Scientist: Our target is a bacterial protein, Protein NO VEIN C-terminal domain-containing protein, possibly just one domain of it. The site spans strands, loops and a helix, mixing hydrophobic and charged side chains.

The target reads: MEEAMRYERKRGWIPEDVSAEDRGFDILSRHPESGTVRFIEVKGRAGVGPVALTSNEYKTAERLRTDYWLYAVFDCATTPRLLPLQDPVRLSWEPIVQIEHYRIEPQQLGGGT

The starting binder, a nanobody, reads: QVQLVESGGALVQPGGSLRLSCAASGFTSDDYQVRWYRQAPGKEREWVAGIIRFINYTSYEDSVKGRFTISRDDARNTVYLQMNSLKPEDTAVYYCAKIEYFPGLGSIEYWGQGTQVTVSS

A model of the two together, with the target as the first chain:
């Protein structure tokens, strides 16, 4: 979070932490002269590795496209390296499927005749 | 296609009030933002205020905070700019720009033609 906020201020933009709102991104950053905004999701890792988006984050990125940014921050605990990625849904993502439950229809429970 | 039409610009005295409208026609999205801009003669266009509808977030340029308020009427596809305590330096052509988001299609930016606001004694 702090690295991304610092990065935006260094670029001359006005970032705001909105992560408590559960909107599918963490930072709303506005350019002070143009009023243009970036909707930024921040993902941090201690080292280099896979980056995941939740379903809500992915759907939000699909909605906002070029206005949505993924800021991947690697090596967070030592020498942070920020990779800004515009429109991340243009990249090759794999869905992670989780089994919530199994269902059986009532006719499958019948004793047969 | 969306078409935007600004209206409500007028000549007013200092201290007066105006309400500008940015009305959209055609196919529209619930996922949008609107930005108001203004351009005085011989000056660059500047951002004045904005609303991001789908997170209900408004923002204002410092010189208009407390005097200008954005509101919306979704039934009429219209965004308003209420301008109170008008000053001569608010004199400009006011433009609205609307950015609409369409799932799977990306975003489209539309501009209106502008409406003239003149604040003069």
């Amino acid at each position: 979070m702090e690295e991304a906020m610092r990065y935006e201020r260094k670029r001359g933009w006005i970032p705001e932490d909105v992560s408590a709102e559960d909107r599918g991104f963490d930072i709303l950053s506005r350019h002070p002269e143009s009023g243009t905004v970036r909707f930024i999701e921040v993902k941090g890792r201690a080292g280099v590795g896979p980056v995941a988006l939740t379903s809500n984050e992915y759907k939000t990125a699909e909605r906002l496209r070029t206005d949505y940014w993924l800021y991947a921050v690697f090596d967070c605990a030592t020498t942070p390296r920020l990779l800004p990625l515009q429109d991340p849904v243009r990249l090759s993502w794999e869905p992670i499927v989780q089994i919530e439950h199994y269902r059986i229809e009532p006719q499958q429970l019948g004793g047969g005749t | 296609q969306v078409q935007l039409v600004e209206s409500g610009g007028a000549l007013v005295q200092p201290g007066g009030s105006l309400r500008l409208s940015c009305a959209a026609s055609g196919f529209t999205s619930d996922d949008y933002q609107v930005r108001w801009y203004r351009q005085a003669p011989g000056k660059e266009r500047e951002w004045v205020a904005g609303i991001i509808r789908f997170i209900n977030y408004t923002s204002y340029e410092d010189s208009v905070k407390g005097r200008f308020t954005i509101s919306r009427d979704d039934a009429r596809n219209t965004v308003y700019l209420q301008m109170n305590s008008l000053k001569p330096e608010d004199t400009a052509v006011y433009y609205c720009a609307k950015i609409e988001y369409f799932p799977g299609l990306g975003s489209i930016e539309y501009w209106g033609q502008g409406t003239q606001v003149t604040v003069s004694s």

Colleague: All structures and binding outcomes here are computer predictions, not measurements. Numbering runs sequentially along each chain, without an antibody scheme. Every replacement is in the binder, and each candidate is compared with the working design, the best so far.

Scientist: Take arginine 35 to asparagine with tyrosine 101 to glutamate. Arg35 hydrogen-bonds to target Gly35's backbone; Tyr101, in CDR3, lies against target Arg63 and Leu64 and hydrogen-bonds to Asp67.

Colleague: The calculation strongly disfavors the pair and finds no reliable binding arrangement. Glutamate may be repelled by target Asp67, though either replacement could be responsible.

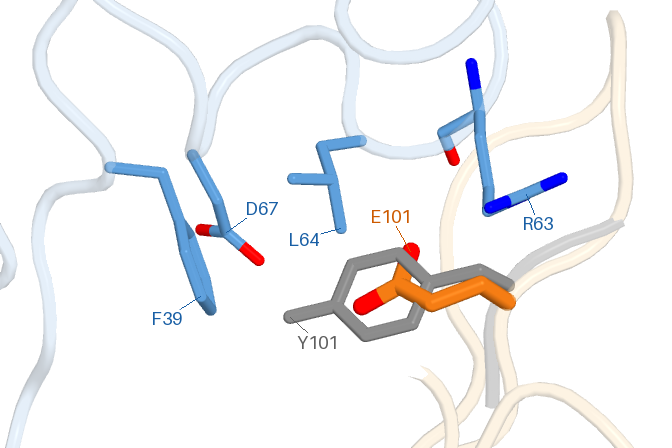
Tyrosine 101 (gray) to glutamate (orange), with target Phe39, Arg63, Leu64 and Asp67 in blue. Each close-up shows one of several predicted models, with close polar atoms joined by dashes; the text follows the consensus of the predictions, so the two can differ.

Scientist: What about proline 103 to serine? This CDR3 proline has no lasting contact.

Colleague: It is predicted to be harmless, without gain. Serine only grazes target Glu62 and Arg63, and the starting design stays.

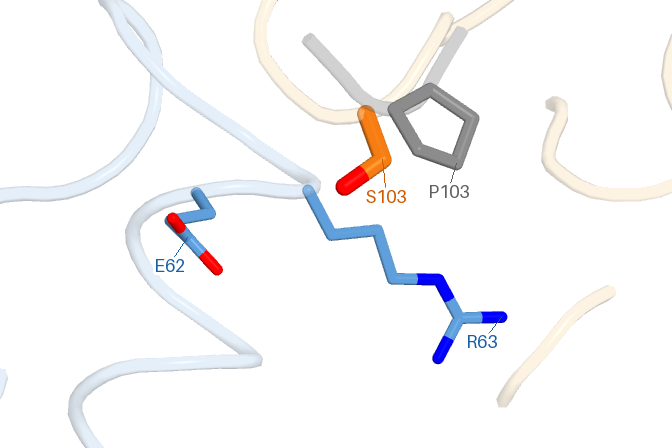
Proline 103 to serine, beside target Glu62 and Arg63.

Scientist: And arginine 53 to asparagine, in CDR2, also without lasting contact?

Colleague: That is predicted to be helpful and enters the working design. Asn53 has no steady partner either, but binder Phe54 gains target Phe25, and binder Ile55 gains target Val18 and Glu21. Contact with target Val37 and hydrogen bonds to Glu16 and Glu33 disappear. Perhaps the loop settles better overall.

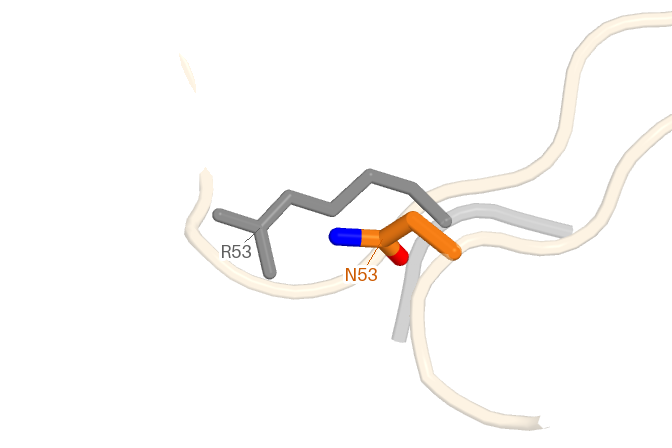
Arginine 53 to asparagine, with no target residue near enough to draw.

Scientist: Consider glutamine 33 to leucine with tyrosine 57 to leucine. Gln33, in CDR1, brushes target Val37, Phe39 and Asp67; Tyr57, in CDR2, rests on target Leu28 and hydrogen-bonds to Arg30.

Colleague: Together they are predicted to be very harmful, leaving no dependable complex. Leucine cannot supply tyrosine's hydrogen bond, which may contribute.

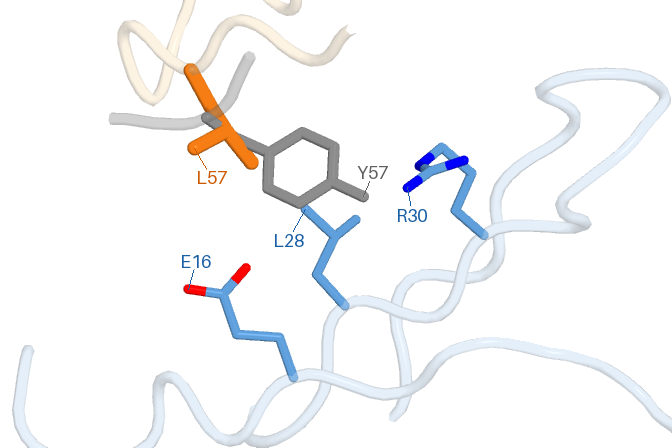
Tyrosine 57 to leucine, with target Glu16, Leu28 and Arg30.

Scientist: Suppose tyrosine 57 to leucine comes instead with aspartate 31 to glutamine. Asp31, in CDR1, forms a salt bridge with target Arg63.

Colleague: This is strongly disfavored too, with no trustworthy placement. Suspicion falls on the shared Leu57, although removing the aspartate's charge could also matter.

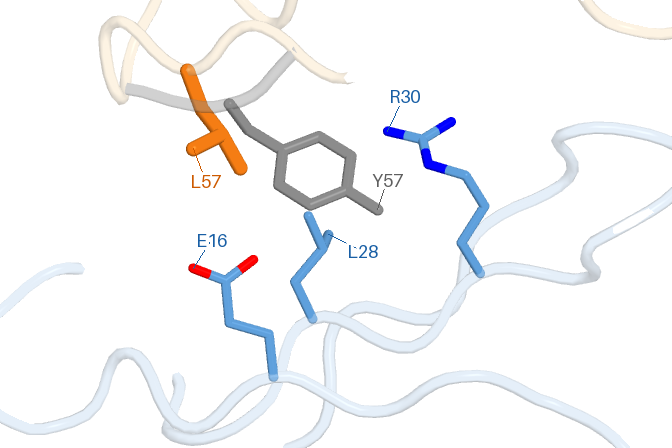
Tyrosine 57 to leucine, near target Glu16, Leu28 and Arg30.

Scientist: How about arginine 35 to alanine, tyrosine 57 to asparagine and glycine 106 to arginine? The old residues respectively meet target Gly35, meet Leu28 and Arg30, and skim Arg63 and Arg65.

Colleague: The calculation disfavors this candidate. Ala35 loses contact, and Arg106 grazes target Thr66. Asn57 keeps target Leu28 and hydrogen-bonds to Glu16 instead of Arg30, while binder Ile55 leaves target Val18 and Glu21. Reduced packing may be the cost.

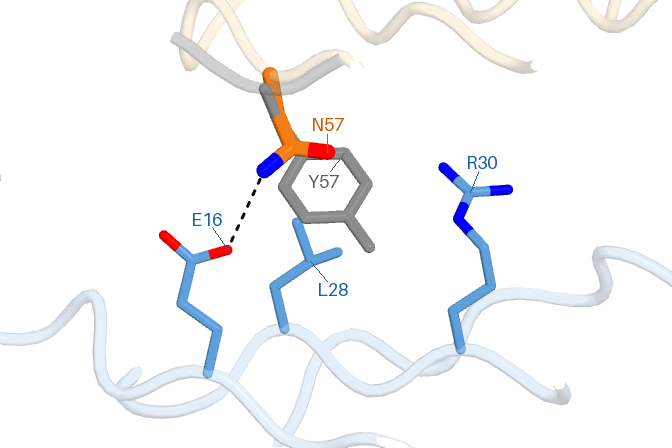
Tyrosine 57 to asparagine, with target Glu16, Leu28 and Arg30.

Scientist: At two of those same contacts, what of arginine 35 to glutamine and tyrosine 57 to aspartate?

Colleague: They are predicted to be very harmful. Gln35 hydrogen-bonds to target Arg30; Asp57 forms a salt bridge with it and keeps target Leu28, but sits near target Glu16. Repulsion there may outweigh the bridge, and binder Ile55 again loses the same two partners.

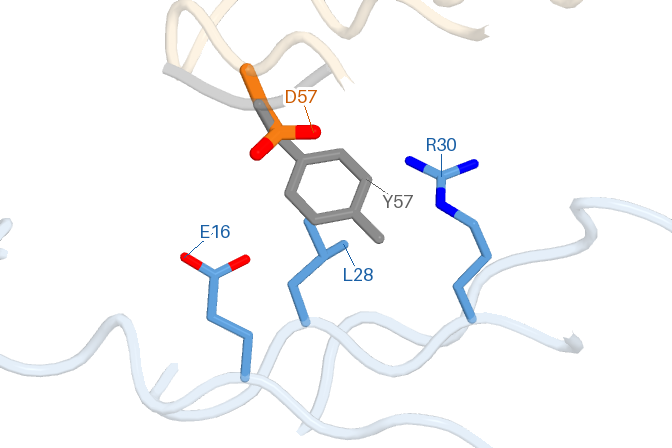
Tyrosine 57 to aspartate, among target Glu16, Leu28 and Arg30.

Scientist: Within CDR2, take isoleucine 52 to phenylalanine, tyrosine 57 to tryptophan and serine 59 to glutamine. Ile52 touches target Leu28 and Phe39, while Ser59, like Tyr57, meets target Arg30.

Colleague: The set is heavily disfavored, and no convincing complex emerges. All three side chains grow, so crowding against the target's strands is plausible.

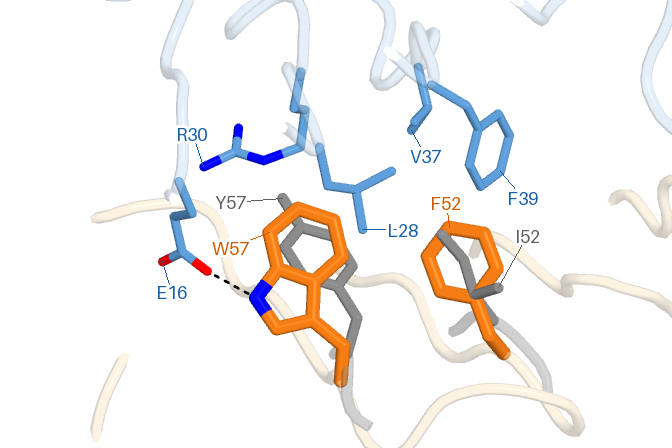
Tyrosine 57 to tryptophan and isoleucine 52 to phenylalanine, with target Glu16, Leu28, Arg30, Val37 and Phe39.

Scientist: What does proline 103 to serine do now that Asn53 is present? The proline still lacks a steady partner.

Colleague: It is predicted to be harmless and is not kept. Serine skims target Glu62 and Arg63, while binder Tyr101 slips off that arginine.

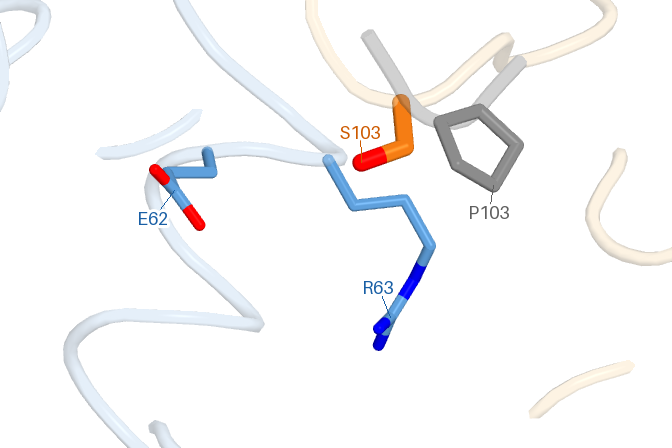
Proline 103 to serine, near target Glu62 and Arg63.

Scientist: And isoleucine 99 to tryptophan with leucine 105 to isoleucine, in CDR3? Ile99 brushes target Asp67; Leu105 has no regular contact.

Colleague: The calculation favors the pair, and both carry forward. Trp99 has no steady partner, and Ile105 grazes target Glu62 and Arg65. The backbone of binder Gly104 gains a hydrogen bond to target Arg65, suggesting a benefit through loop shape.

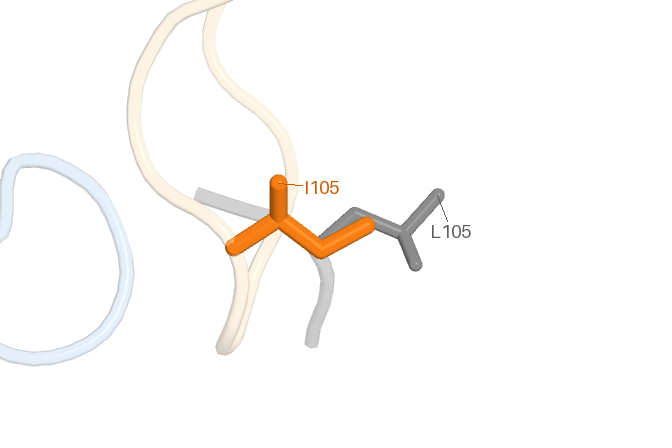
Leucine 105 to isoleucine, with no target residue within drawing distance.

Scientist: Consider tyrosine 101 to alanine and proline 103 to valine. Tyr101 contacts target Arg63, Leu64 and Asp67; Pro103 now skims target Glu62 and Arg63.

Colleague: This candidate is predicted to be very harmful and cannot be placed reliably. Losing tyrosine's ring and hydrogen bond is the likelier cause, though it isn't isolated.

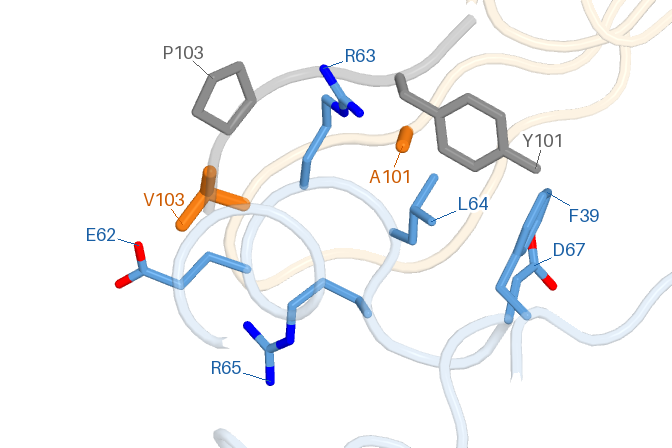
Tyrosine 101 to alanine and proline 103 to valine, with target Phe39, Glu62 through Arg65, and Asp67.

Scientist: What about phenylalanine 102 to tyrosine? Phe102 lightly touches target Glu62 and Arg63.

Colleague: The calculation is indifferent, so Phe102 stays. Tyrosine makes the same faint contacts, its hydroxyl apparently adding little.

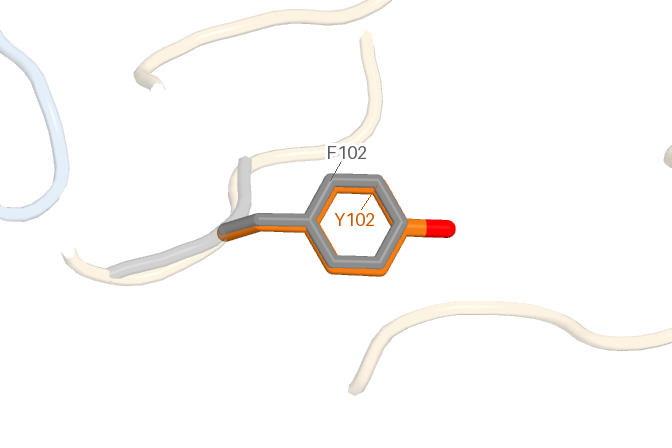
Phenylalanine 102 to tyrosine, with no target residue close enough to show.

Scientist: Take aspartate 31 to methionine, tyrosine 32 to tryptophan and tryptophan 99 to leucine. Only Asp31 has a steady contact, its salt bridge with target Arg63.

Colleague: The trio is predicted to be helpful and joins the working design. Met31 lies against target Arg63 and Leu64, Trp32 has no lasting contact, and Leu99 brushes target Asp67. Target Arg63 gains a salt bridge with binder Asp30 and hydrogen bonds with binder Ser29 and Tyr101's backbone.

That network may outweigh the losses: binder Tyr101's packing against that arginine, Ile52's against target Leu28, and binder Tyr37's hydrogen bond to target Ser34. No single replacement can take the credit.

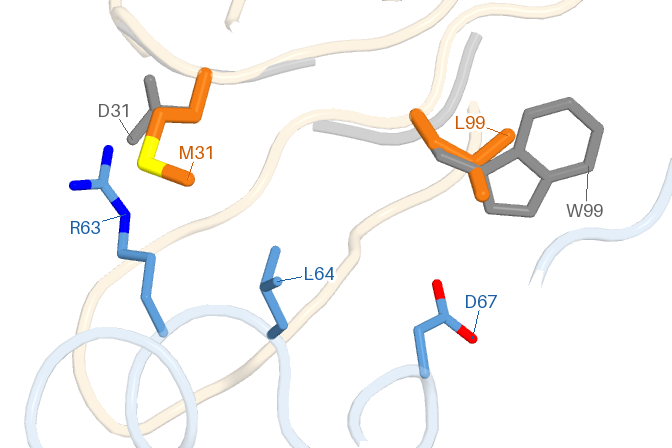
Aspartate 31 to methionine and tryptophan 99 to leucine, with target Arg63, Leu64 and Asp67.

Scientist: How about phenylalanine 54 to glycine, phenylalanine 102 to proline and serine 107 to threonine? Phe54 nestles against target Phe25, Phe39 and Leu64. Phe102 skims target Glu62 and Arg63, and Ser107 skims target Asp67.

Colleague: The calculation strongly disfavors them. Gly54 keeps a backbone hydrogen bond to target Arg23 but loses the ring's contacts, while Pro102 and Thr107 graze target Arg63 and Leu64 respectively. Despite some added packing elsewhere, binder Ser29 and Gly104 lose their hydrogen bonds. Both an uncovered hydrophobic patch and a distorted CDR3 could contribute.

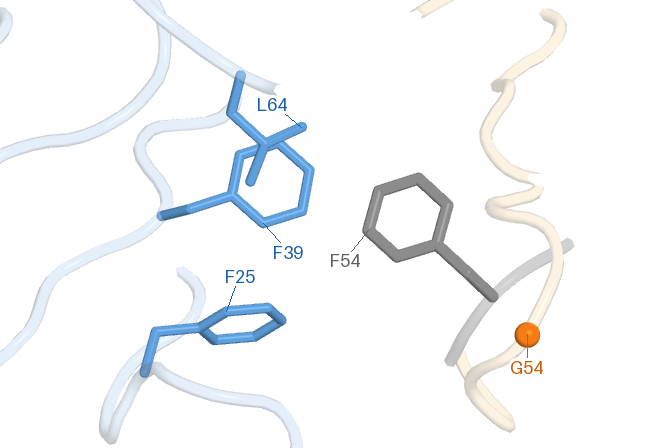
Phenylalanine 54 to glycine, with target Phe25, Phe39 and Leu64.

Scientist: And leucine 99 to isoleucine with proline 103 to phenylalanine? Leu99 brushes target Asp67, and Pro103 now rests on target Arg63.

Colleague: That is predicted to be very harmful. Ile99 has no steady contact, and Phe103 leans on target Glu62 instead. These small shifts don't explain so large a drop.

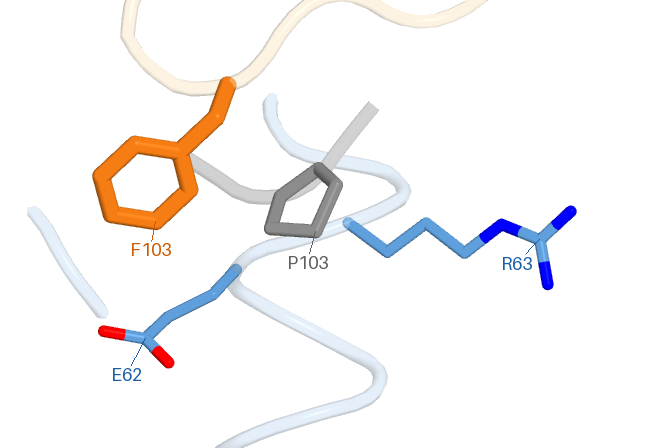
Proline 103 to phenylalanine, beside target Glu62 and Arg63.

Scientist: What of proline 103 to tyrosine alone, from that same contact with target Arg63?

Colleague: It is predicted to be harmless, and the working design stands. Tyr103 lies against target Glu62 and hydrogen-bonds to it. A ring can apparently fit, so the previous loss may involve Ile99 or the missing hydroxyl.

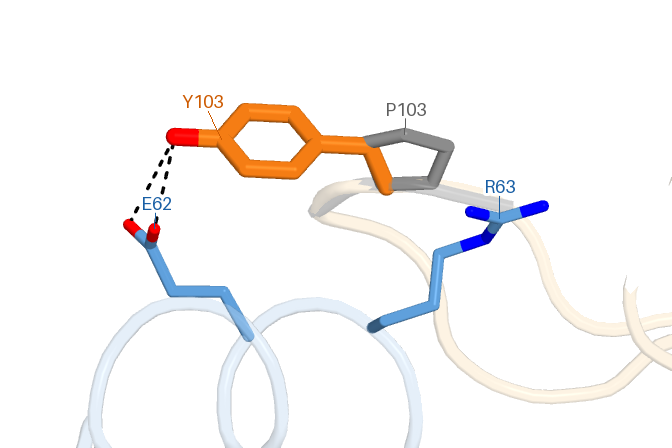
Proline 103 to tyrosine, beside target Glu62 and Arg63.

Scientist: And proline 103 to serine, now that proline rests on target Arg63?

Colleague: Neither favored nor disfavored, it is left out. Serine grazes target Glu62 and Arg63, and binder Ile55 gains target Leu28. The proline's contact seems dispensable.

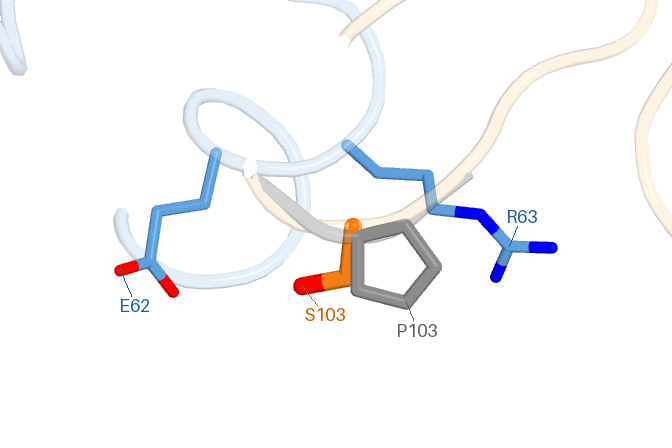
Proline 103 to serine, with target Glu62 and Arg63.

Scientist: Consider aspartate 30 to phenylalanine, isoleucine 55 to leucine and tyrosine 101 to aspartate. Asp30 pairs with target Arg63; Ile55 touches target Val18, Glu21 and Phe25; Tyr101 engages target Arg63, Leu64 and Asp67.

Colleague: This is strongly disfavored by the calculation, with no credible arrangement. Removing a salt bridge and putting negative charge near target Asp67 are both plausible causes.

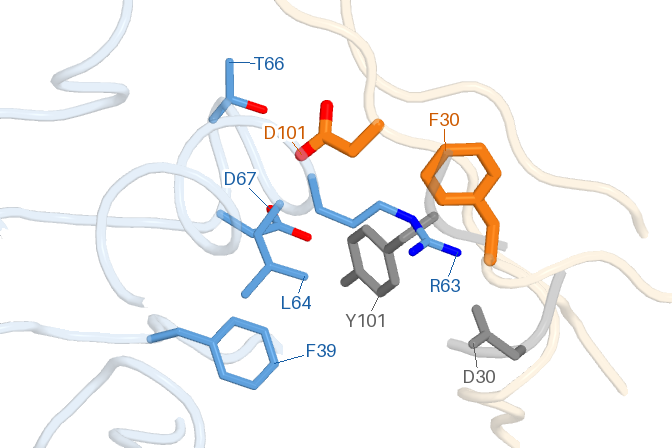
Tyrosine 101 to aspartate and aspartate 30 to phenylalanine, laid onto the working design's pose, with target Phe39, Arg63, Leu64, Thr66 and Asp67.

Scientist: Which design comes out best overall?

Colleague: The one carrying Met31, Trp32, Asn53, Leu99 and Ile105, whose predicted binding is far better than the start's.

Its sequence is: QVQLVESGGALVQPGGSLRLSCAASGFTSDMWQVRWYRQAPGKEREWVAGIINFINYTSYEDSVKGRFTISRDDARNTVYLQMNSLKPEDTAVYYCAKLEYFPGIGSIEYWGQGTQVTVSS

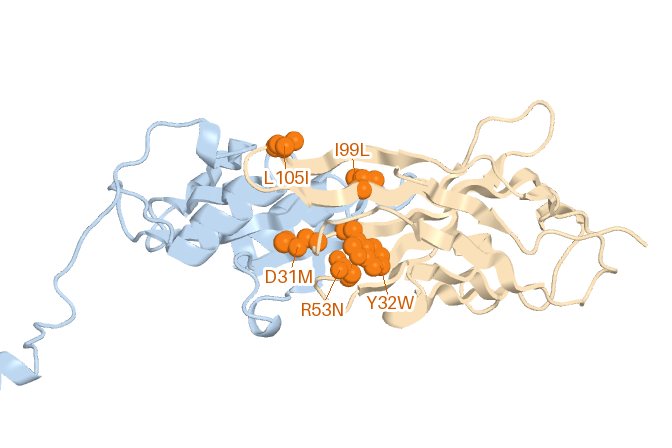
The whole final complex, target pale blue and binder pale orange, with side chains that differ from the start as orange spheres.

Scientist: So what does this target want from a binder?

Colleague: The predictions favor hydrophobic side chains at binder positions 52, 54 and 55, including a ring at 54, covering target Val18, Phe25, Phe39 and Leu64. They favor tyrosines that both pack and hydrogen-bond: Tyr57 at target Leu28 and Arg30, and Tyr101 at target Leu64 and Asp67. Around target Arg63, they favor the binder's polar Ser29, acidic Asp30 and hydrophobic Met31 together. Binder Arg35 and framework Trp47 hold the target near Gly35, while binder Gly104's backbone bonds to target Glu62 and Arg65.

Binder position 102 tolerates tyrosine, and 103 serine or tyrosine. The predictions argue against acids near target Glu16 or Asp67, enlarging several CDR2 side chains at once, and giving up binder Arg35, Phe54, Tyr57 or Tyr101, though each warning rests on combined replacements.